User: The target is a YkgJ family cysteine cluster protein from Desulfuromonas: MTRRNQRDEEEIWCRTLAAVRSELAALPLAERSWLERQLARIATLQERLHAFFLAADGPELCRACDGACCGCGRNHLTLGNLLAILLAGREPPVPDWSAPCPWLAADGCRLPVAWRPFNCVSFVCEAVEERLADVDRESFYRLERELRAGYDALARRYPGGGRQGLLLRAERLGLRGFLSDPGAPVV

The starting minibinder is: DREEYRVEQFADFLANLGPLRDVRTEEEAERAREDLRREYARFAERQGFSEEFFDRAIDEAVEQIRRR

Predicted structure:
């Protein structure tokens, strides 16, 4: 990553965070309740998927790999992940744009599993996947489909939602309108 | 079965982290495939993915992008 990319990423992040915060504050209570239920389901599914990663000694395998997956994209964090953090009354960790992933620290990912990006909990490398018994792989695949459906529900509801990285989405949206018409009834 | 599911998983990984661009023509699709191949070649090598697996996943990822 270049120094120019870091400045641009920080500016885009700050503007995106401010816009999402503002739009979330304006969300009607019924819509907020629906959103909280979807995010709670996502969090539960992510913890269950992560349990397979742990059972396969995933952390040890990732240490041998130097976290190569973390460097495969600049911003994996999705709108849903940010909304979950904010609705929990917390602040997102301060991103480090000089790192391969802004959420990666020396001792691992700074995001709790419940709030990690879709791609970070749903994709396992071949080394991990090969350590799972067939029945565990089938369970993982089934849970991954449920998780995908949860993120896709956010995509159908919110322009900023889905499985794609929030900051990639933000550029297409013009850094606003992430939750536009979130509960505006067509019905 | 398992291999087909893994292709879909990796294709989704590629499609969700790649550049957000419209892909309408075959020329644009080929350019997108080349971009994904170049950007993720080292990752695929470290994973031990065969060329056939990588190419299948790239093809599926570009198809997903075209459907957006």
């Amino acid at each position: 990553m270049t120094r120019r990319n870091q400045r641009d990423e920080e500016e885009i992040w700050c503007r995106t965070l401010a816009a999402v915060r503002s739009e979330l504050a304006a969300l009607p209570l019924a819509e907020r309740s629906w959103l909280e239920r979807q995010l709670a389901r996502i969090a539960t599914l992510q913890e269950r998927l992560h349990a397979f990663f742990l059972a396969a000694d995933g952390p040890e395998l990732c240490r041998a790999c130097d976290g190569a997956c973390c460097g495969c994209g600049r911003n994996h964090l999705t709108l849903g992940n940010l909304l979950a953090i904010l609705l929990a009354g917390r602040e997102p960790p301060v991103p480090d744009w000089s790192a391969p992933c802004p959420w990666l620290a020396a001792d691992g990912c700074r995001l709790p599993v419940a709030w990690r990006p879709f791609n970070c909990v749903s994709f396992v490398c071949e080394a991990v996947e090969e350590r799972l018994a067939d029945v565990d792989r089938e369970s993982f695949y089934r849970l991954e489909r449920e998780l995908r459906a949860g993120y896709d529900a956010l995509a159908r509801r919110y322009p900023g939602g889905g499985r794609q990285g929030l900051l990639l989405r933000a550029e297409r949206l013009g850094l606003r309108g992430f939750l536009s018409d979130p509960g505006a009834p067509v019905v | 079965d398992r291999e087909e599911y893994r292709v879909e998983q990796f294709a989704d990984f590629l499609a969700n982290l790649g550049p957000l661009r419209d892909v309408r023509t075959e020329e644009e699709a080929e350019r997108a495939r080349e971009d994904l191949r170049r950007e993720y070649a080292r990752f695929a090598e470290r994973q031990g993915f065969s060329e056939e697996f990588f190419d299948r996943a790239i093809d599926e990822a570009v198809e997903q992008i075209r459907r957006r």

Where do they meet?

Model: The binder's first helix lies across target Phe123, between charged patches that include Glu126 and Glu129 on one hand and Glu144, Arg148 and Arg163 on the other. Its second helix meets target Cys69 and Cys72. All structures and binding changes here are computed, not measured. Each variant mutates the parent, the best binder so far.

User: True or false: with aspartate 12 to proline and arginine 46 to glutamine, the binder no longer binds as well as the parent.

Model: True, it is predicted to bind less well. Proline gives up salt bridges to target Arg148 and Arg163 and may distort the first helix. Position 46 loses only glancing contacts.

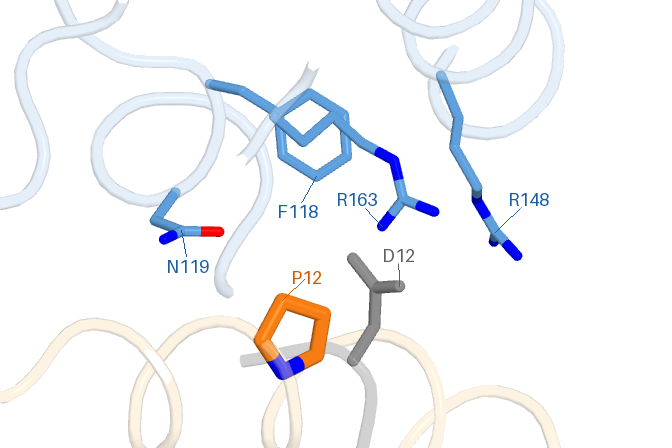
Aspartate 12 to proline, with the old side chain gray, the new one orange, and target residues including Arg148 and Arg163 blue. In every panel, a dashed line is a polar contact in that particular model; the discussion ignores those that don't recur across predictions.

User: Can you tell me whether tyrosine 5 to tryptophan with phenylalanine 10 to tyrosine damages the interface?

Model: Yes, predicted binding suffers. Tryptophan stays against target Tyr141 but loses the hydrogen bond to Glu144. Binder Tyr10 still meets target Phe123, while binder Phe43 loses that contact, so the larger rings may fit poorly.

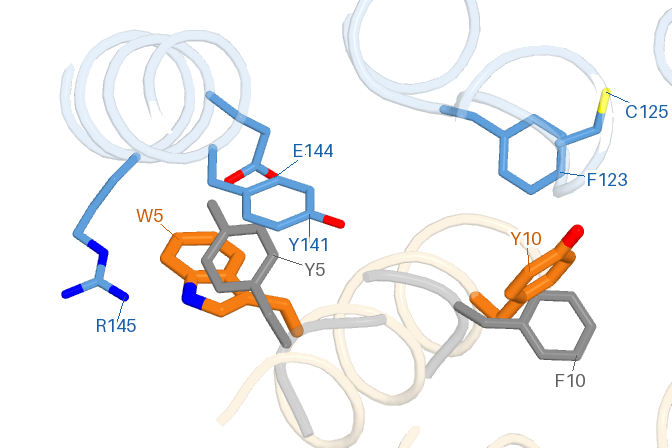
Tyrosine 5 to tryptophan and phenylalanine 10 to tyrosine, with target Phe123, Tyr141 and Glu144.

User: Consider glutamine 9 to leucine with phenylalanine 43 to leucine. Does it raise, lower or preserve binding?

Model: It roughly preserves predicted binding, and the parent stays. In the second helix, Leu43 keeps target Ala68 and Cys69 but no longer reaches Cys72 or Phe123. New contacts, including Leu9 against target Glu144, may compensate.

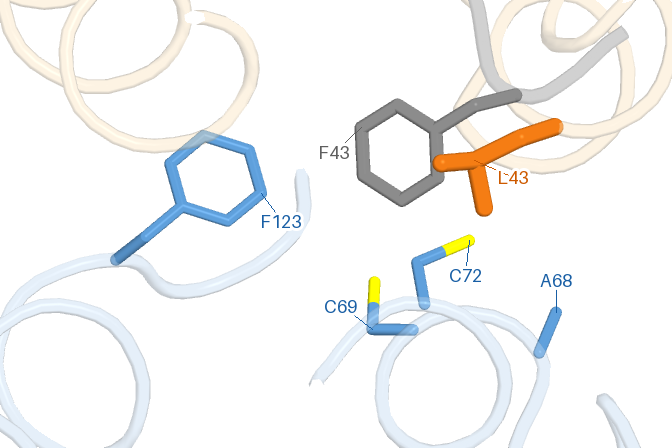
Phenylalanine 43 to leucine, with target Ala68, Cys69, Cys72 and Phe123.

User: Assess whether tyrosine 5 to lysine with arginine 21 to alanine damages binding.

Model: It doesn't; predicted binding improves, and this becomes the parent. Lysine still lies against target Tyr141 and replaces the hydrogen bond to Glu144 with a salt bridge, despite nearby Arg145 and Arg148. That pairing plausibly helps, though the loop's Ala21, which grazes target Arg172, may contribute.

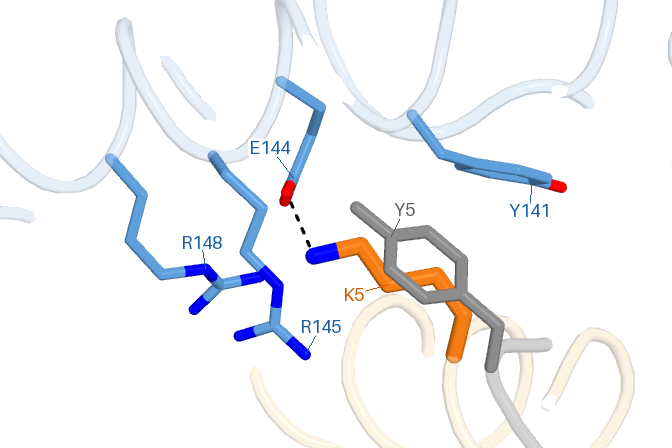
Tyrosine 5 to lysine, with target Tyr141, Glu144, Arg145 and Arg148.

User: Is the variant with glutamine 9 to asparagine and aspartate 12 to glutamate better, worse or the same as the parent?

Model: Worse, by prediction. Asn9 keeps a hydrogen bond to target Ser122 and adds one to Arg148, but leaves Tyr141. Glu12 retains the salt bridges. Binder Leu20 loses target Leu168 and Arg172, suggesting that altered side-chain lengths disturb the fit farther along.

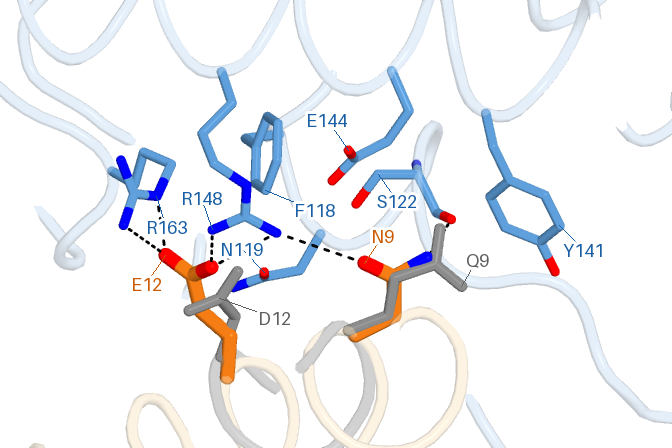
Glutamine 9 to asparagine and aspartate 12 to glutamate, with target Ser122, Arg148 and Arg163.

User: True or false: with phenylalanine 10 to leucine and isoleucine 65 to valine, binding falls below the parent's.

Model: False; it is predicted to bind better and becomes the parent. Leu10 keeps the contact with target Phe123, and position 65 in the third helix still only brushes target Arg172. The smaller leucine may let the first helix settle, as binder Asn16 gains a backbone hydrogen bond to target Asn75, but neither mutation is tested alone.

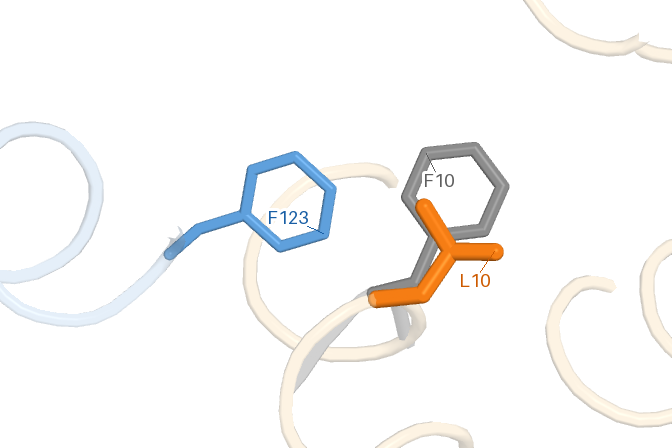
Phenylalanine 10 to leucine, with target Phe123.

User: Would arginine 6 to valine with asparagine 16 to glutamine damage the interface?

Model: Yes, predicted binding suffers badly. Arg6 forms a salt bridge with target Glu126, hydrogen-bonds to the Val124 backbone and rests against Glu129; valine holds none of these. Gln16 also loses target Asn75, His76 and Leu168.

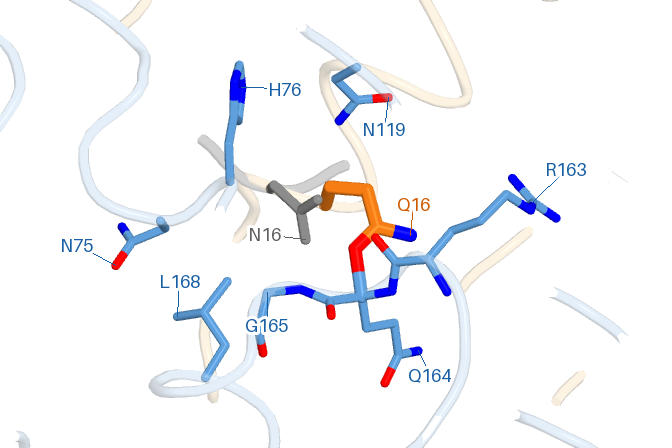
Asparagine 16 to glutamine, with target Asn75, His76 and Leu168.

User: Consider glutamine 9 to valine, again with asparagine 16 to glutamine. Does binding rise, fall or hold?

Model: It falls in the model. Val9 trades light contacts for packing against target Phe123, while Gln16 loses hydrogen bonds to target Asn75 and Arg163. The longer amide may fit poorly, and the milder drop with Arg6 intact suggests that the arginine matters.

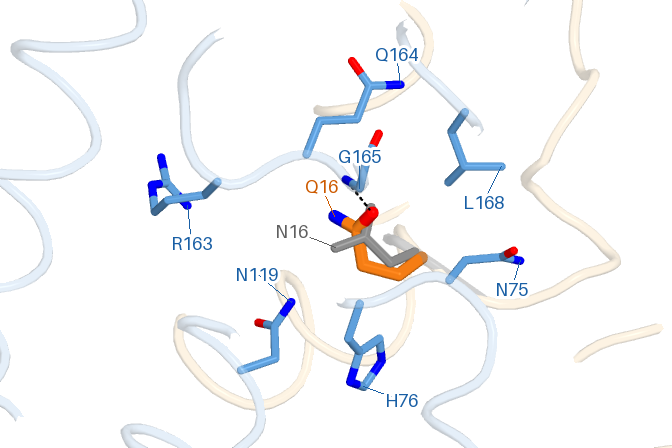
Asparagine 16 to glutamine, with target Asn75, Arg163 and Gly165.

User: Assess whether arginine 6 to glutamate with glutamine 9 to methionine damages binding.

Model: It does; modelled binding suffers. Glu6 puts negative charge beside target Glu126 and Glu129, probably turning attraction into repulsion. Met9 gains packing against target Tyr141 and Glu144, which may soften the loss.

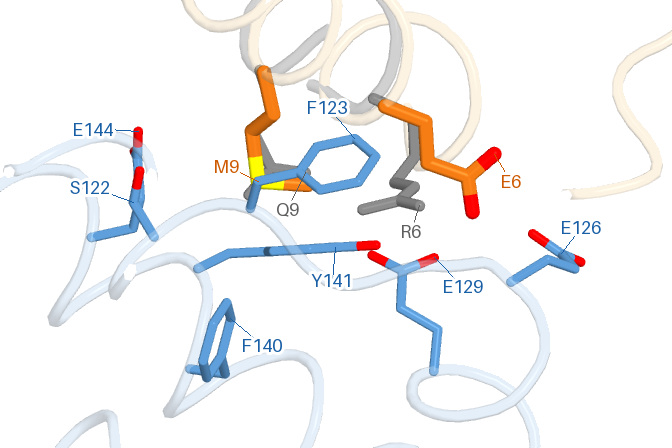
Arginine 6 to glutamate and glutamine 9 to methionine, with target Glu126, Glu129 and Tyr141.

User: Is leucine 10 to glutamate with alanine 21 to isoleucine better, worse or the same?

Model: Far worse in the prediction, and the binder shifts position. Glu10 loses target Phe123, whose nonpolar ring is probably a poor partner for a carboxylate. Position 21 moves from the vicinity of target Leu168 and Arg172 to meet target Asp8.

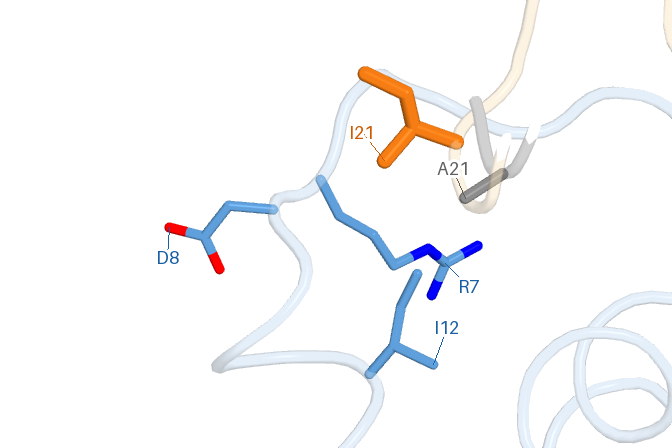
Alanine 21 to isoleucine, with the old binder overlaid on the new pose and target Arg7, Asp8 and Ile12.

User: True or false: arginine 6 to serine with leucine 10 back to phenylalanine weakens binding.

Model: True, it is expected to bind far less well. Serine seems too short to replace arginine's bonds to target Val124 and Glu126. Phe10 still meets target Phe123, but binder Lys5 loses its salt bridge to target Glu144.

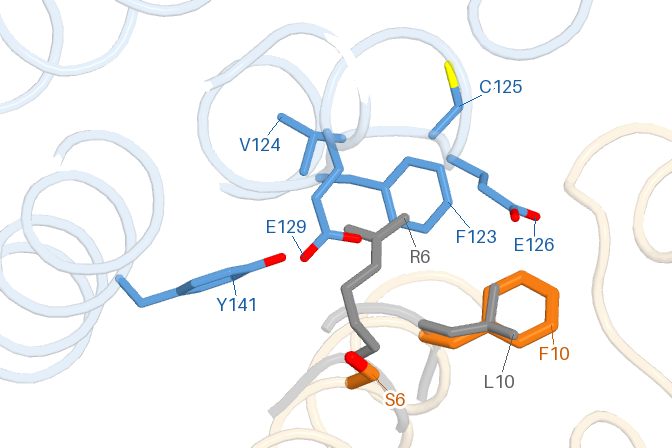
Arginine 6 to serine and leucine 10 to phenylalanine, with target Phe123, Val124 and Glu126.

User: Can you tell me whether arginine 6 to threonine with aspartate 12 to glutamate harms the interface?

Model: Yes, computed binding drops sharply. Thr6 makes no lasting contact, while Glu12 keeps the bridges to target Arg148 and Arg163 but leaves Phe118. Binder Arg2 also loses its bridge to target Glu129, so the acidic patch looks poorly matched.

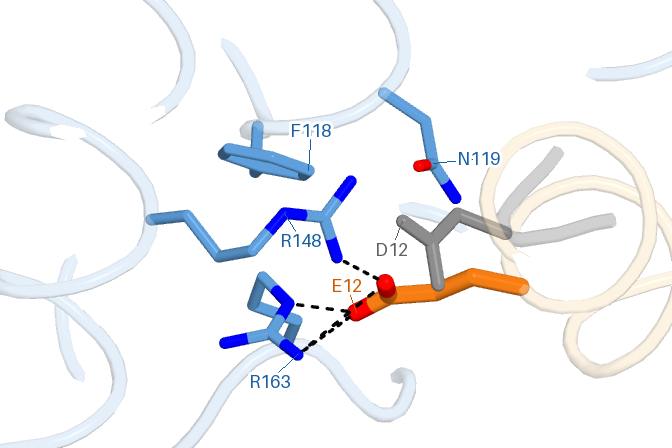
Aspartate 12 to glutamate, with target Phe118, Arg148 and Arg163.

User: Consider valine 23 to tyrosine with phenylalanine 49 to arginine. Does it raise, lower or preserve binding?

Model: It lowers predicted binding. Both sit in binder loops. Arg49 turns packing against target Glu126 into a salt bridge, but position 23 loses its backbone hydrogen bond to target Arg172. A new charge pair apparently need not repay what is lost.

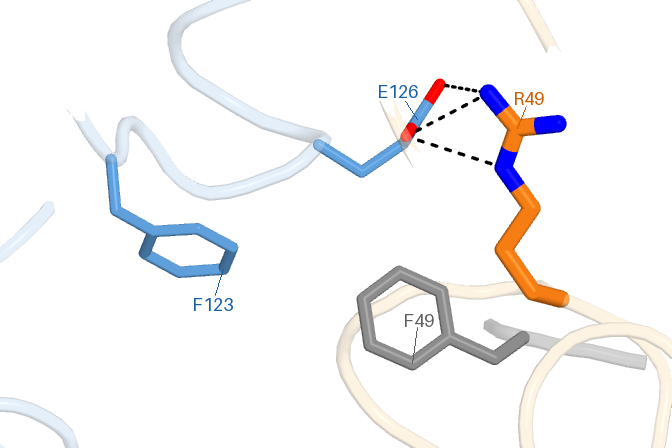
Phenylalanine 49 to arginine, with target Phe123 and Glu126.

User: Assess whether glutamine 9 to arginine with tyrosine 40 to phenylalanine damages binding.

Model: It does; predicted binding suffers. Arg9 gains a salt bridge to target Glu129, yet binder Lys5 loses its own to target Glu144, possibly a poor exchange. Phe40 meets target Cys72 as tyrosine does.

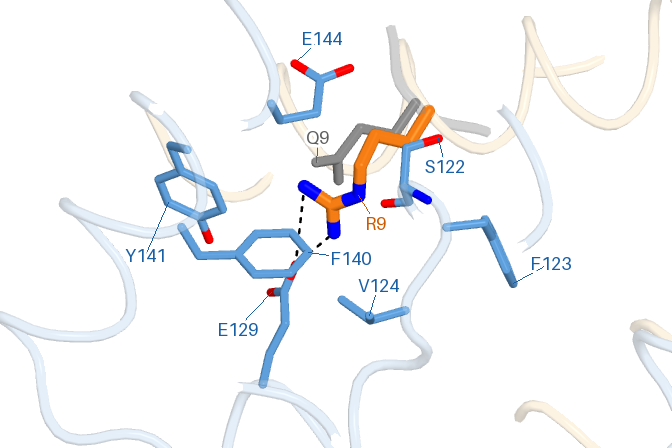
Glutamine 9 to arginine, with target Phe123, Glu129 and Glu144.

User: Is phenylalanine 13 to tyrosine with glutamine 47 to glutamate better, worse or the same as the parent?

Model: Worse, in the model. Tyr13 keeps target Cys72, His76 and Phe123 and now hydrogen-bonds to the Cys69 backbone, while Glu47 keeps glutamine's contacts with target Cys125 and Glu126. These contacts don't explain the decline.

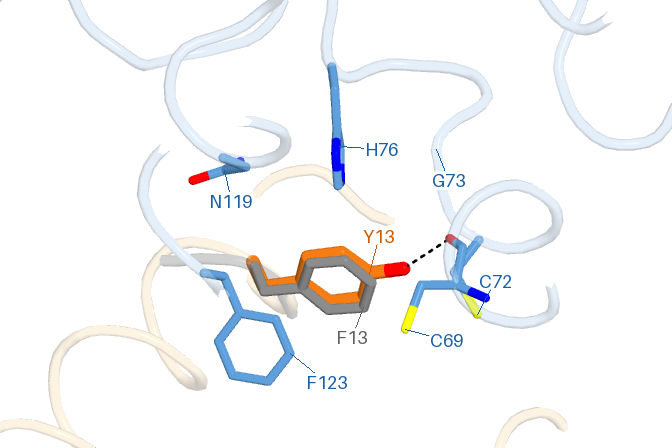
Phenylalanine 13 to tyrosine, with target Cys69, Cys72, His76 and Phe123.

User: True or false: with phenylalanine 13 to valine and tyrosine 40 to methionine, the binder no longer binds as well.

Model: False; predicted binding improves, making this the parent. Val13 gives up target Cys69, Cys72 and His76, keeps Phe123 and adds Asn119. Met40 maintains the contact with target Cys72. Removing the ring at 13 may make room for binder Asn16's new hydrogen bond to target His76, though either mutation could be responsible.

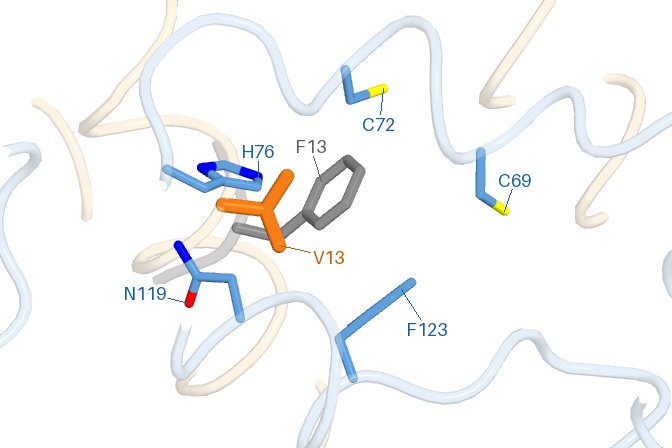
Phenylalanine 13 to valine, with target His76, Asn119 and Phe123.

User: Would glutamine 9 to arginine with asparagine 16 to aspartate damage the interface?

Model: Yes, predicted binding suffers greatly. Arg9 swaps a hydrogen bond to target Ser122 for a bridge to Glu129, and binder Arg6 loses its bond to target Val124. Asp16 keeps asparagine's contacts and adds others, but enclosing a charge there may be costly.

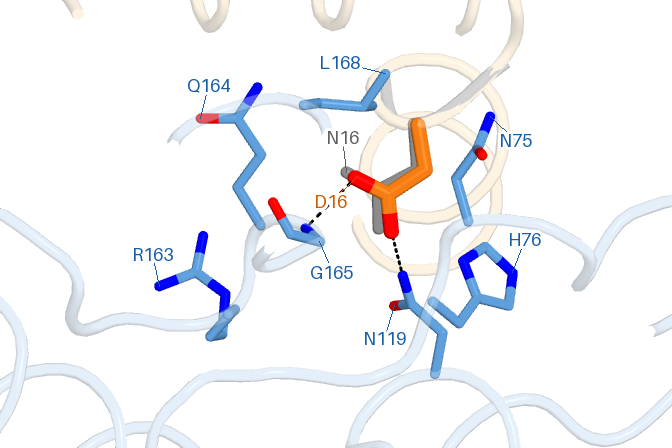
Asparagine 16 to aspartate, with target Asn75, His76 and Asn119.

User: Consider valine 13 to leucine with asparagine 16 to leucine. Does binding rise, fall or hold?

Model: It falls steeply in the prediction. Leu13 keeps target Phe123 but loses Asn119. Leu16 retains its backbone bond to target Asn75, but its nonpolar side chain cannot hydrogen-bond to His76 or Gly165, a likely cost.

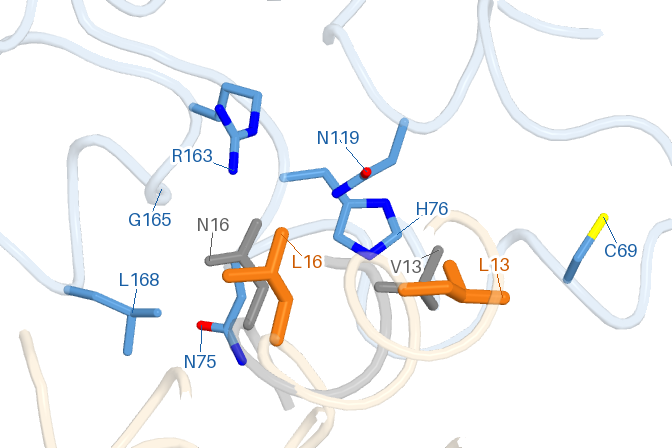
Valine 13 to leucine and asparagine 16 to leucine, with target His76, Asn119 and Gly165.

User: Which design is best overall?

Model: The one carrying Lys5, Leu10, Val13, Ala21, Met40 and Val65, which has a confidently modelled interface and is predicted to bind far better than the start: DREEKRVEQLADVLANLGPLADVRTEEEAERAREDLRREMARFAERQGFSEEFFDRAIDEAVEQVRRR

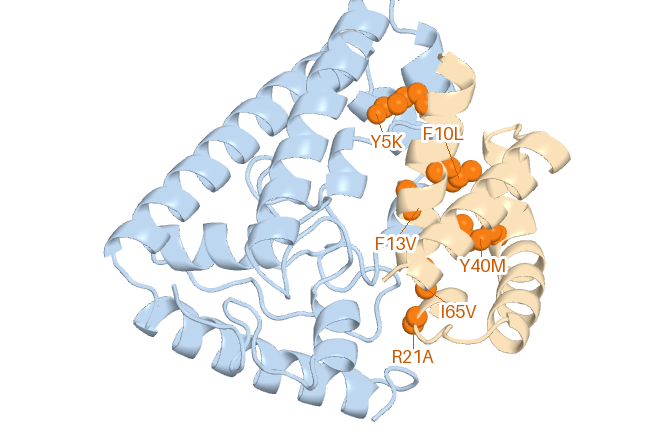
The final complex, with the target pale blue, the binder pale orange and the mutated side chains as orange spheres.

User: What does this target want from a binder?

Model: The predictions favor a first helix that matches the target's charges: Arg2 and Arg6 facing target Glu129 and Glu126, Lys5 facing target Glu144, and Asp12 facing target Arg148 and Arg163. They favor modest nonpolar side chains, Leu10 and Val13, against target Phe123, and the short neutral amide of Asn16 between target His76 and Gly165. From the second helix, Met40 and Phe43 cover target Cys72 and Cys69.

Because the mutations come in pairs, individual preferences are inferences. Still, every variant replacing binder Arg6, Asp12 or Asn16 is predicted to bind worse, even with a similar side chain. The predictions also argue against glutamate at binder position 10, and against arginine at 9, whose new salt bridge comes with lost contacts nearby.